Biochemist: The target is a bacterial phage ABA sandwich domain-containing protein: MPTQLYSMIMRDGSRHFGGLPQTRLWYDIRDHTEKLAGAKLTGFVTDHVTEAWIDFEYRGYKFSINDQYGEYWFFVEDPTCPDEILAQVLAHYSLLLEGERDGQ

The starting binder is a nanobody: QVQLVESGGGSVQAGGSLRLSCAASGSLSSNSAMGWYRQAPGKQRELVAAIIGEDRTNYADFVKGRFTISRDNAKNTVYLQMNSLKPEDTAVYYCKATEGFMRERAEEYTYWGQGTQVTVSS

The predicted pose of the binder on its target:
């Protein structure tokens, strides 16, 4: 689990700000989005095999999660989104994905 | 626009070592990800190891410390050092690269090599 945010700018201008291990099926990731207070799931696309994309809005910003290279990658459309908000999003998913207490 | 060329495959006895290389033509930025996948006959292609950006790595559970991925940015090349090889590791190994981390799915950002055969005999 990264305790520091990434500041990588993507081709479309969005920011890749975090990555977490793919320890859960991504239907679990989708459902977990609905547990983040104030978040609204806005899209869910899958090839029904290995890949999926999740879009949601939180605190007035648009976010995306996809899975690449064995991780869930987190993006925010507006790269000027405050780091505090980005950290809140990562902390929320880290509770699910970094299950050190589960050992799995 | 980017071509990936794998090398270093071959046949080896169980317990042996191989080093795979994947050289990328063209420009991959430091924001790129590169990795190795493998596919045995009749099985799905599966992640082996990845290096993301400059220093972030991820390994499949079956690797169990036997393989190490590394990257030489000056040569635009990623390596997979494979030690303690087992017959189960027999597969075609594919290099994958993604130019810029993708927020949305787009095949134009992702490149695959042609694959290199690794055969581990007991």
């Amino acid at each position: 689990m990264p305790t520091q945010l990434y500041s990588m700018i993507m081709r479309d201008g969005s920011r890749h700000f975090g990555g977490l291990p793919q320890t859960r099926l991504w239907y679990d990731i989708r459902d977990h989005t609905e547990k983040l207070a104030g978040a609204k799931l806005t899209g869910f696309v899958t090839d029904h095999v290995t890949e999926a994309w999740i879009d949601f809005e939180y605190r007035g910003y648009k976010f995306s999660i996809n899975d690449q290279y064995g991780e869930y990658w987190f993006f925010v459309e507006d790269p000027t989104c405050p780091d505090e908000i980005l950290a809140q999003v990562l902390a929320h998913y880290s509770l699910l994905l970094e299950g050190e207490r589960d050992g799995q | 626009q980017v071509q990936l060329v794998e090398s270093g495959g071959g046949s080896v006895q169980a317990g042996g070592s191989l080093r795979l290389s994947c050289a990328a033509s063209g420009s991959l930025s430091s924001n790129s990800a590169m990795g190795w996948y493998r596919q045995a006959p009749g099985k799905q292609r599966e992640l082996v190891a990845a290096i993301i950006g400059e220093d972030r790595t991820n390994y499949a559970d079956f690797v169990k410390g036997r393989f190490t991925i590394s990257r030489d940015n000056a040569k635009n090349t990623v390596y997979l050092q494979m030690n303690s090889l087992k017959p189960e590791d027999t597969a075609v190994y594919y290099c994958k690269a993604t130019e810029g981390f993708m927020r949305e799915r787009a095949e134009e950002y992702t490149y695959w090599g042609q694959g290199t055969q690794v055969t581990v005999s007991s």

Where is the site?

Structural biologist: Numbering each chain sequentially, it spans target strands bearing Met8, Met10, Trp53 and Trp73, and loops bearing Arg11, Asp12 and Tyr69. All structures and binding outcomes here are computed, not measured. Each mutant is built on and compared with the best design so far, the reference.

Biochemist: Binder Lys96 touches target Tyr69, while binder Arg103 salt-bridges to Asp12 and hydrogen-bonds to Ser64 and Asn66. Is Lys96Gly/Arg103Leu predicted to bind more tightly than the start?

Structural biologist: No, less tightly. No reliable pose emerges, so contacts cannot show which replacement is responsible.

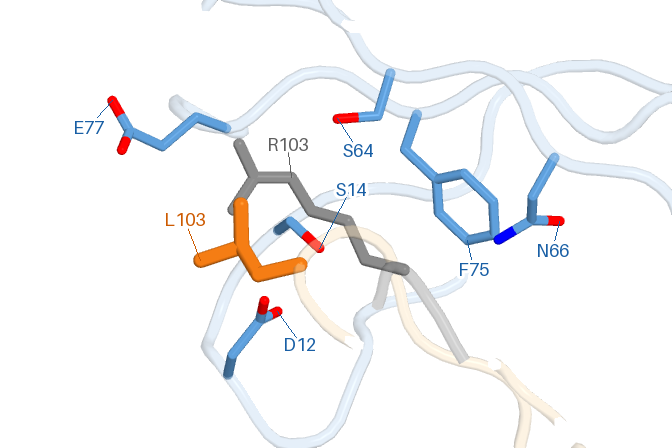
Arg103Leu superposed near target Asp12, Ser64 and Phe75, with the old side chain gray, the new orange and target residues blue. These views use one predicted model apiece and draw its polar contacts as dashes; a bond that most other predictions lack is treated as absent in the text.

Biochemist: Ala50, in CDR2, rests against target Tyr69. Is Ala50Asp a stronger or weaker predicted binder?

Structural biologist: Far weaker, with no dependable pose. Burying a charge beside that ring is probably costly.

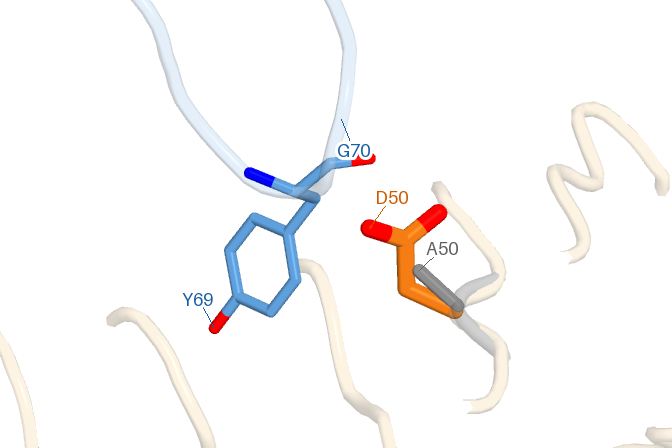
Ala50Asp superposed near target Tyr69 and Gly70.

Biochemist: Tyr109, in CDR3, lies against target Arg11. Does Tyr109Thr improve predicted affinity?

Structural biologist: Yes, and this becomes the reference. Thr109 makes no lasting contact, but the pose shifts: binder Ser29 reaches Arg11, Ala33 meets Trp73 and Lys96 hydrogen-bonds to Gln68, while Arg103 loses its Asp12 bridge. The benefit seems indirect.

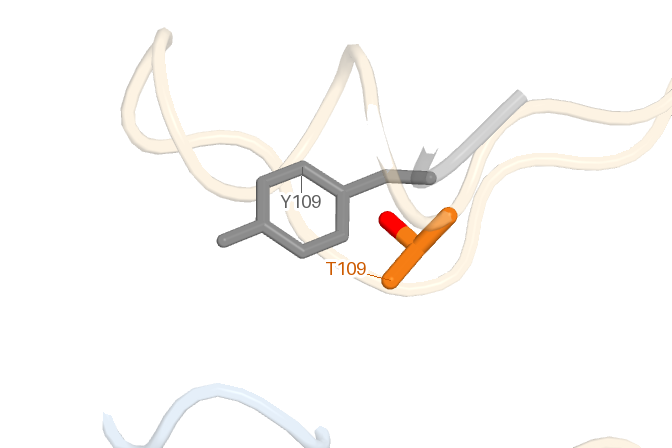
Tyr109Thr, with no target residue close enough to draw.

Biochemist: Binder Ser29, in CDR1, now touches target Arg11, and Gly100, in CDR3, grazes Asp12. With Ser29Tyr/Gly100Ala, do we lose predicted affinity?

Structural biologist: No, we gain it, and both carry forward. Tyr29 lies along target Ile9, Met10 and Arg11, hydrogen-bonding to the Ile9 backbone, while Ala100 settles against Asp12. The ring's broader coverage or a stiffer CDR3 could explain it.

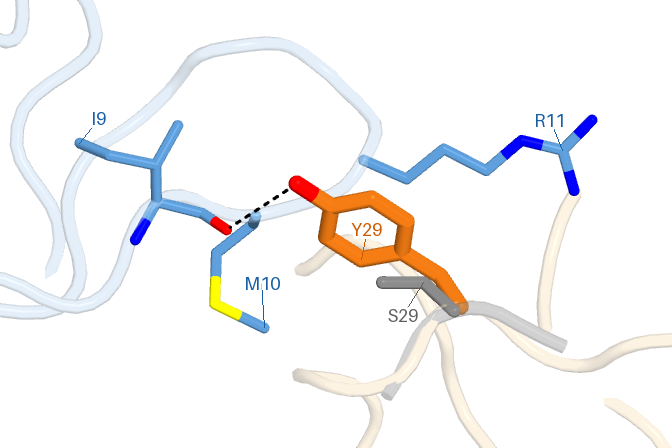
Ser29Tyr beside target Ile9, Met10 and Arg11.

Biochemist: Asn31, in CDR1, touches target Met8 and hydrogen-bonds to the Ile9 backbone. How does Asn31Ile alter the interaction?

Structural biologist: The modelled interaction is greatly diminished. Ile31 holds no contact, and binder Tyr29 also loses its Ile9 bond. That exposed backbone apparently needs a polar partner.

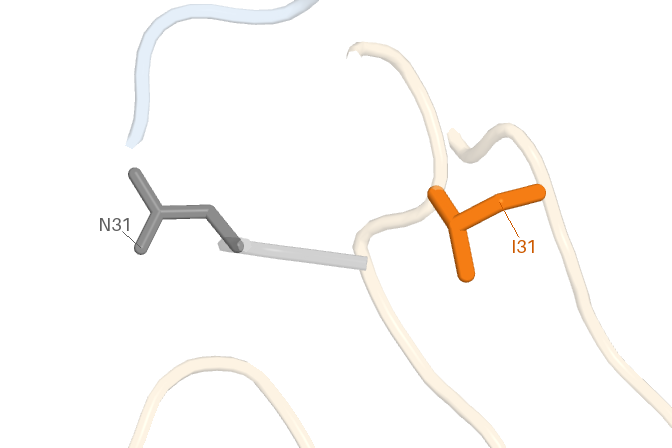
Asn31Ile, with no target residue within drawing range.

Biochemist: Binder Phe101 nestles among target Met10, Asn66, Tyr69, Trp73 and Phe75. Changing it alongside Asn31, does Asn31Gln/Phe101Asp bind more tightly in the predictions?

Structural biologist: No, less tightly. Gln31 keeps Met8 but misses the backbone bond, perhaps being too long. Asp101 retains Met10 and bonds to the Asp12 backbone, but gives up the aromatic contacts and brings like charges together.

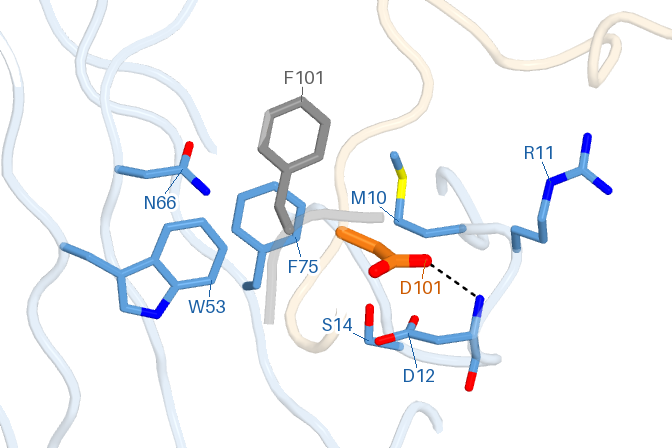
Phe101Asp among target Met10, Asp12 and Phe75.

Biochemist: Binder Tyr29 covers target Ile9 through Arg11, and Gly35 in CDR1 brushes Tyr69. Is Tyr29Trp/Gly35Ser expected to be stronger or weaker?

Structural biologist: Much weaker. Trp29 keeps only Arg11, and Ser35 finds no stable partner. The indole may fit poorly, or serine may disturb the packing around Tyr69.

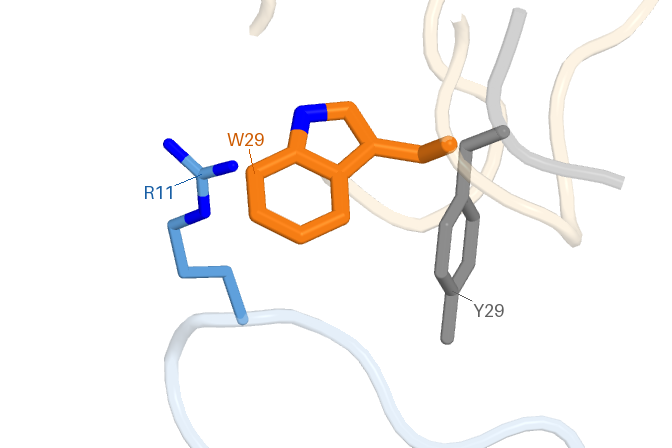
Tyr29Trp beside target Arg11.

Biochemist: Binder Thr98 hydrogen-bonds to target Tyr69 through side chain and backbone, while Arg103 now lies against Val45, Trp53 and Asp55. Does Thr98Asp/Arg103Phe improve computed affinity?

Structural biologist: No, it drops. Asp98 still contacts Tyr69 but loses the backbone bond, and Phe103 moves to Asp12 and Glu77. A more negative CDR3 may suit this acidic surface poorly.

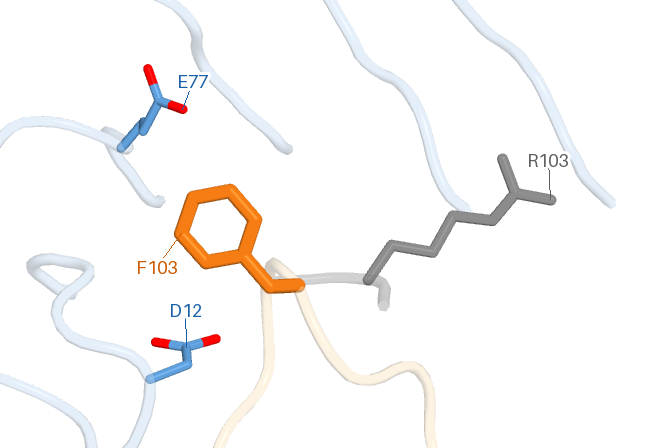
Arg103Phe beside target Asp12 and Glu77.

Biochemist: Binder Gly53, in CDR2, skims target Met8, and Ala100 touches Asp12. Does Gly53Tyr/Ala100Tyr cost predicted affinity?

Structural biologist: Yes, it falls, although Tyr53 reaches target Tyr6 and Met8, and Tyr100 meets Met8, Met10, His16 and Trp73. Binder Ile52 loses Met8 and Glu99 loses its backbone pairing with Arg11, so the rings may displace more useful contacts.

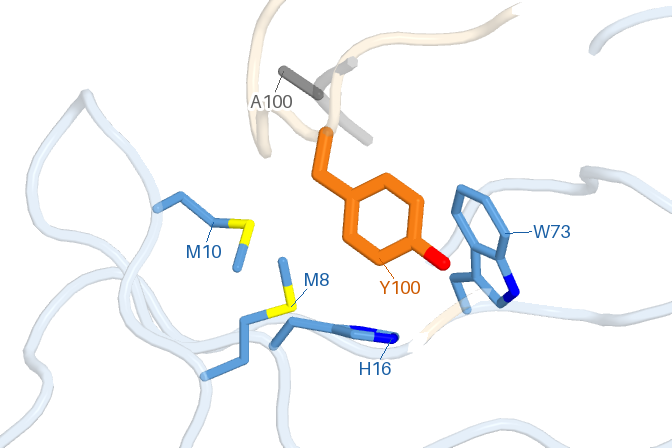
Ala100Tyr among target Met8, Met10, His16 and Trp73.

Biochemist: With binder Ala100 against target Asp12 and Phe101 in the aromatic patch, how does Ala100Asn/Phe101Tyr alter the interaction?

Structural biologist: The predicted interaction is sharply diminished. Both residues hydrogen-bond with Asp12, and Tyr101 keeps Met10, Trp73 and Phe75, but trades Asn66 and Tyr69 for Gln68. Either added polar group might pull the loop out of position.

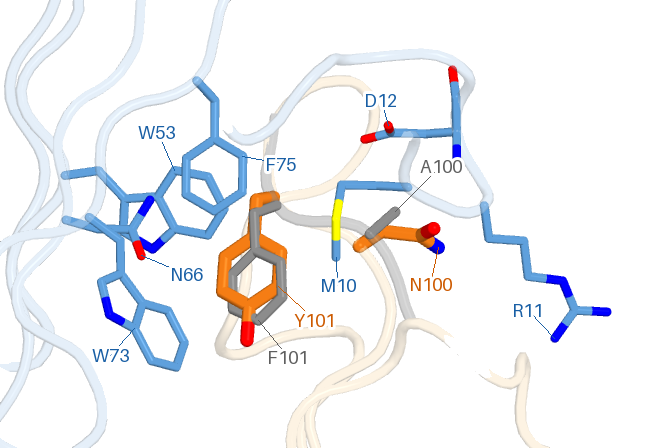
Ala100Asn/Phe101Tyr near target Met10, Asp12, Trp73 and Phe75.

Biochemist: Binder Tyr29 bonds to target Ile9, whereas Glu107 in CDR3 has no regular partner. Is Tyr29Asp/Glu107Ser predicted to bind more tightly than the reference?

Structural biologist: No, less tightly. Asp29 only grazes Arg11 despite their opposite charges, and Ser107 stays unengaged. Losing the ring is the likelier cause.

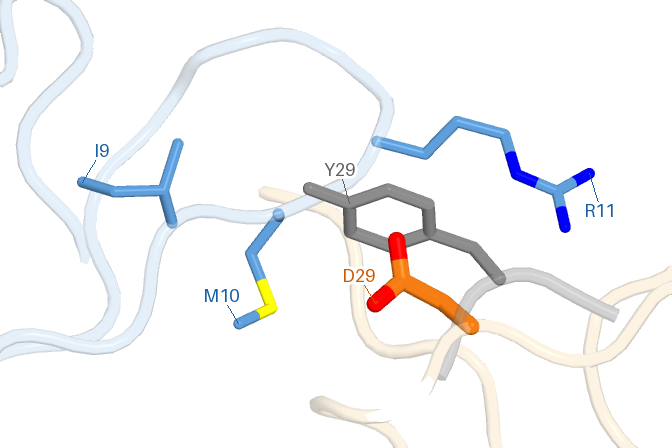
Tyr29Asp near target Ile9, Met10 and Arg11.

Biochemist: Binder Asn31 bonds to target Ile9, and Arg105 in CDR3 leans on Asp12. Is Asn31Ala/Arg105Pro a stronger or weaker modelled binder?

Structural biologist: Far weaker. Ala31 loses contact, Pro105 meets Trp53, and the pose shifts, stripping contacts from binder Tyr29. The missing amide or proline's backbone constraint could be responsible.

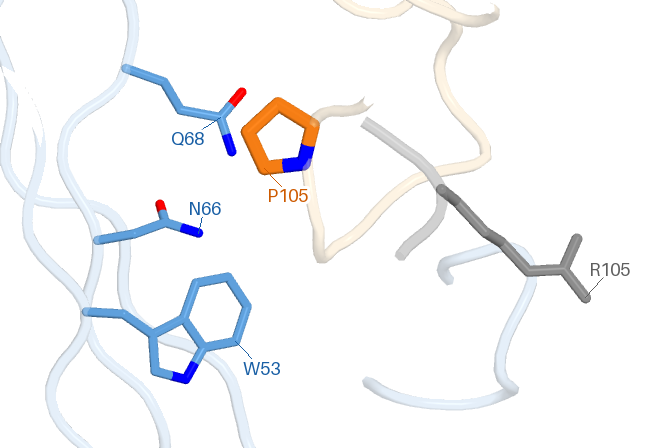
Arg105Pro near target Trp53, Asn66 and Gln68.

Biochemist: Binder Tyr29 lies along target Ile9 to Arg11, while nearby Ser32 makes no consistent contact. Does Tyr29Asp/Ser32Ala improve predicted affinity?

Structural biologist: No, it drops. Asp29 again merely brushes Arg11, and Ala32 holds nothing. A similar loss with a different companion replacement points toward position 29.

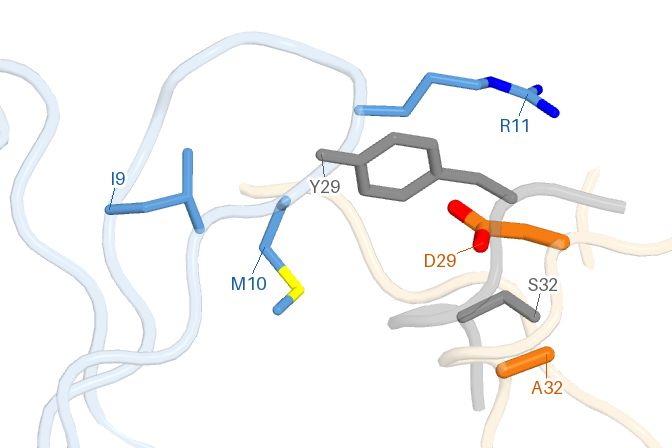
Tyr29Asp/Ser32Ala near target Ile9, Met10 and Arg11.

Biochemist: Binder Tyr29 and Asn31 both bond to the target's Ile9 backbone. If we make Tyr29Ser/Asn31Val, do we lose computed affinity?

Structural biologist: Yes, a great deal. Neither new residue maintains contact, and the pose moves. The original pair probably anchors CDR1 to that strand.

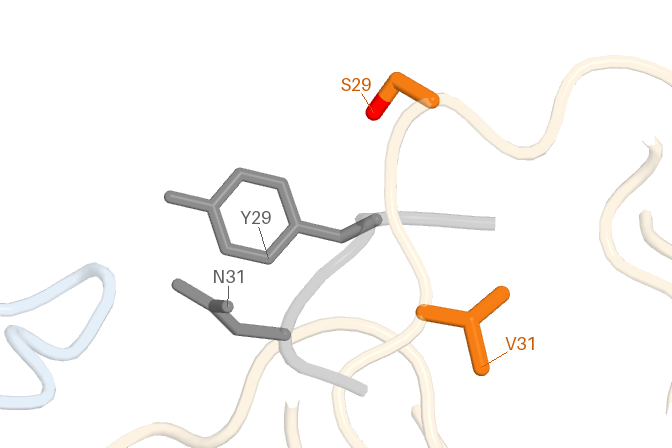
Tyr29Ser/Asn31Val, with no target residue near enough to show.

Biochemist: In CDR2, Gly53 grazes target Met8, and Asn58 hydrogen-bonds to the backbone of Tyr69 and Gly70. What does Gly53Glu/Asn58Lys do to the interaction?

Structural biologist: It is predicted to weaken greatly. Glu53 touches Met8 and Lys58 salt-bridges to Glu71, but those backbone bonds vanish, as do bonds from binder Tyr37 and Lys96 to Gln68. The new bridge seemingly cannot compensate.

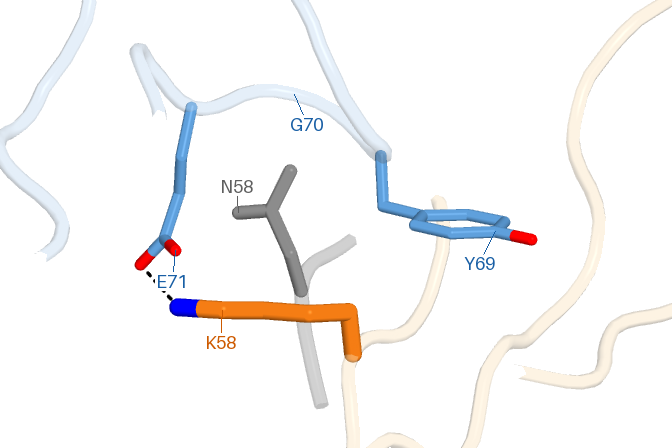
Asn58Lys beside target Tyr69, Gly70 and Glu71.

Biochemist: Binder Phe101 contacts the target's Tyr69, Trp73 and Phe75 rings. Is Phe101Asn alone expected to bind more tightly?

Structural biologist: No, less tightly. Asn101 touches Met10 and Asp12 but none of those rings. This isolated replacement suggests the patch favors a large nonpolar side chain.

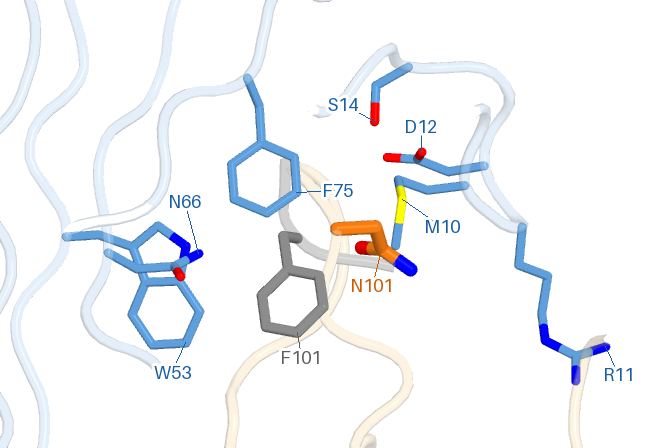
Phe101Asn among target Met10, Asp12 and Phe75.

Biochemist: Binder Tyr29 holds target Ile9, and Ala50 abuts Tyr69. Is Tyr29Pro/Ala50Tyr stronger or weaker in the predictions?

Structural biologist: Much weaker, without a trustworthy pose to explain why. Tyr50 might crowd Tyr69, while proline removes the aromatic ring and may distort CDR1.

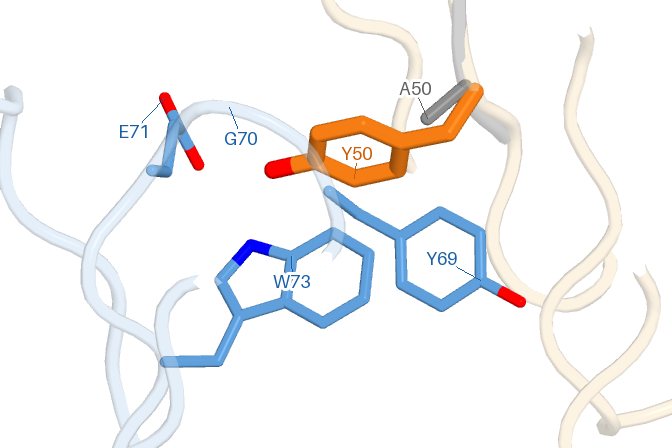
Ala50Tyr superposed near target Tyr69, Gly70, Glu71 and Trp73.

Biochemist: Binder Arg105 touches target Asp12, and Thr109 has no lasting partner. Does Arg105Ser/Thr109Tyr improve predicted affinity?

Structural biologist: Yes, and it becomes the reference. Ser105 hydrogen-bonds to Asp12, Tyr109 regains Arg11, and binder Phe101 adds a backbone bond to Trp53. Removing Tyr109 helped earlier, so either its value depends on context or serine supplies the gain.

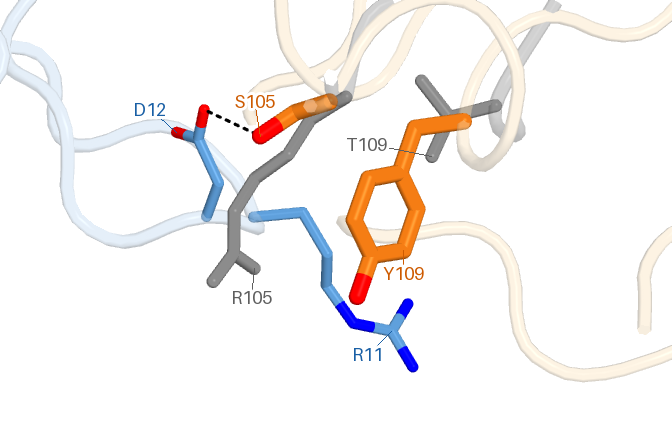
Arg105Ser/Thr109Tyr beside target Arg11 and Asp12.

Biochemist: Which design is best overall?

Structural biologist: That mutant, predicted to bind far better than the start, with a confidently modelled interface. Its net replacements are Ser29Tyr/Gly100Ala/Arg105Ser: QVQLVESGGGSVQAGGSLRLSCAASGSLYSNSAMGWYRQAPGKQRELVAAIIGEDRTNYADFVKGRFTISRDNAKNTVYLQMNSLKPEDTAVYYCKATEAFMRESAEEYTYWGQGTQVTVSS

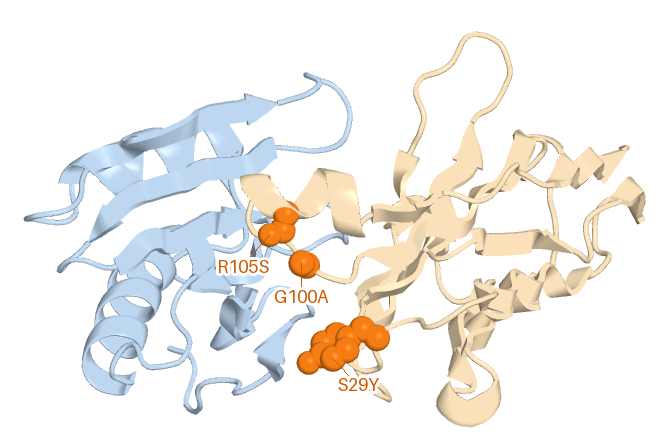
The final complex, with the target pale blue, the binder pale orange and side chains differing from the start as orange spheres.

Biochemist: What does this target want from a binder?

Structural biologist: The predictions favor binder Tyr29 and Asn31 hydrogen-bonding to the target's Ile9 backbone, and a nonpolar ring at 101 against Met10, Trp73 and Phe75. Around the target's Tyr69 loop, they favor small Ala50 and polar bonds from binder Tyr37, Asn58, Lys96 and Thr98. Compact Ala100 and Ser105 suit target Asp12, and binder Arg103 pairs with Asp55, though none of these three is tested alone.

They argue against replacing Asn31, putting charge or bulk at 50, making 101 polar, or trading backbone hydrogen bonds for extra packing or a salt bridge.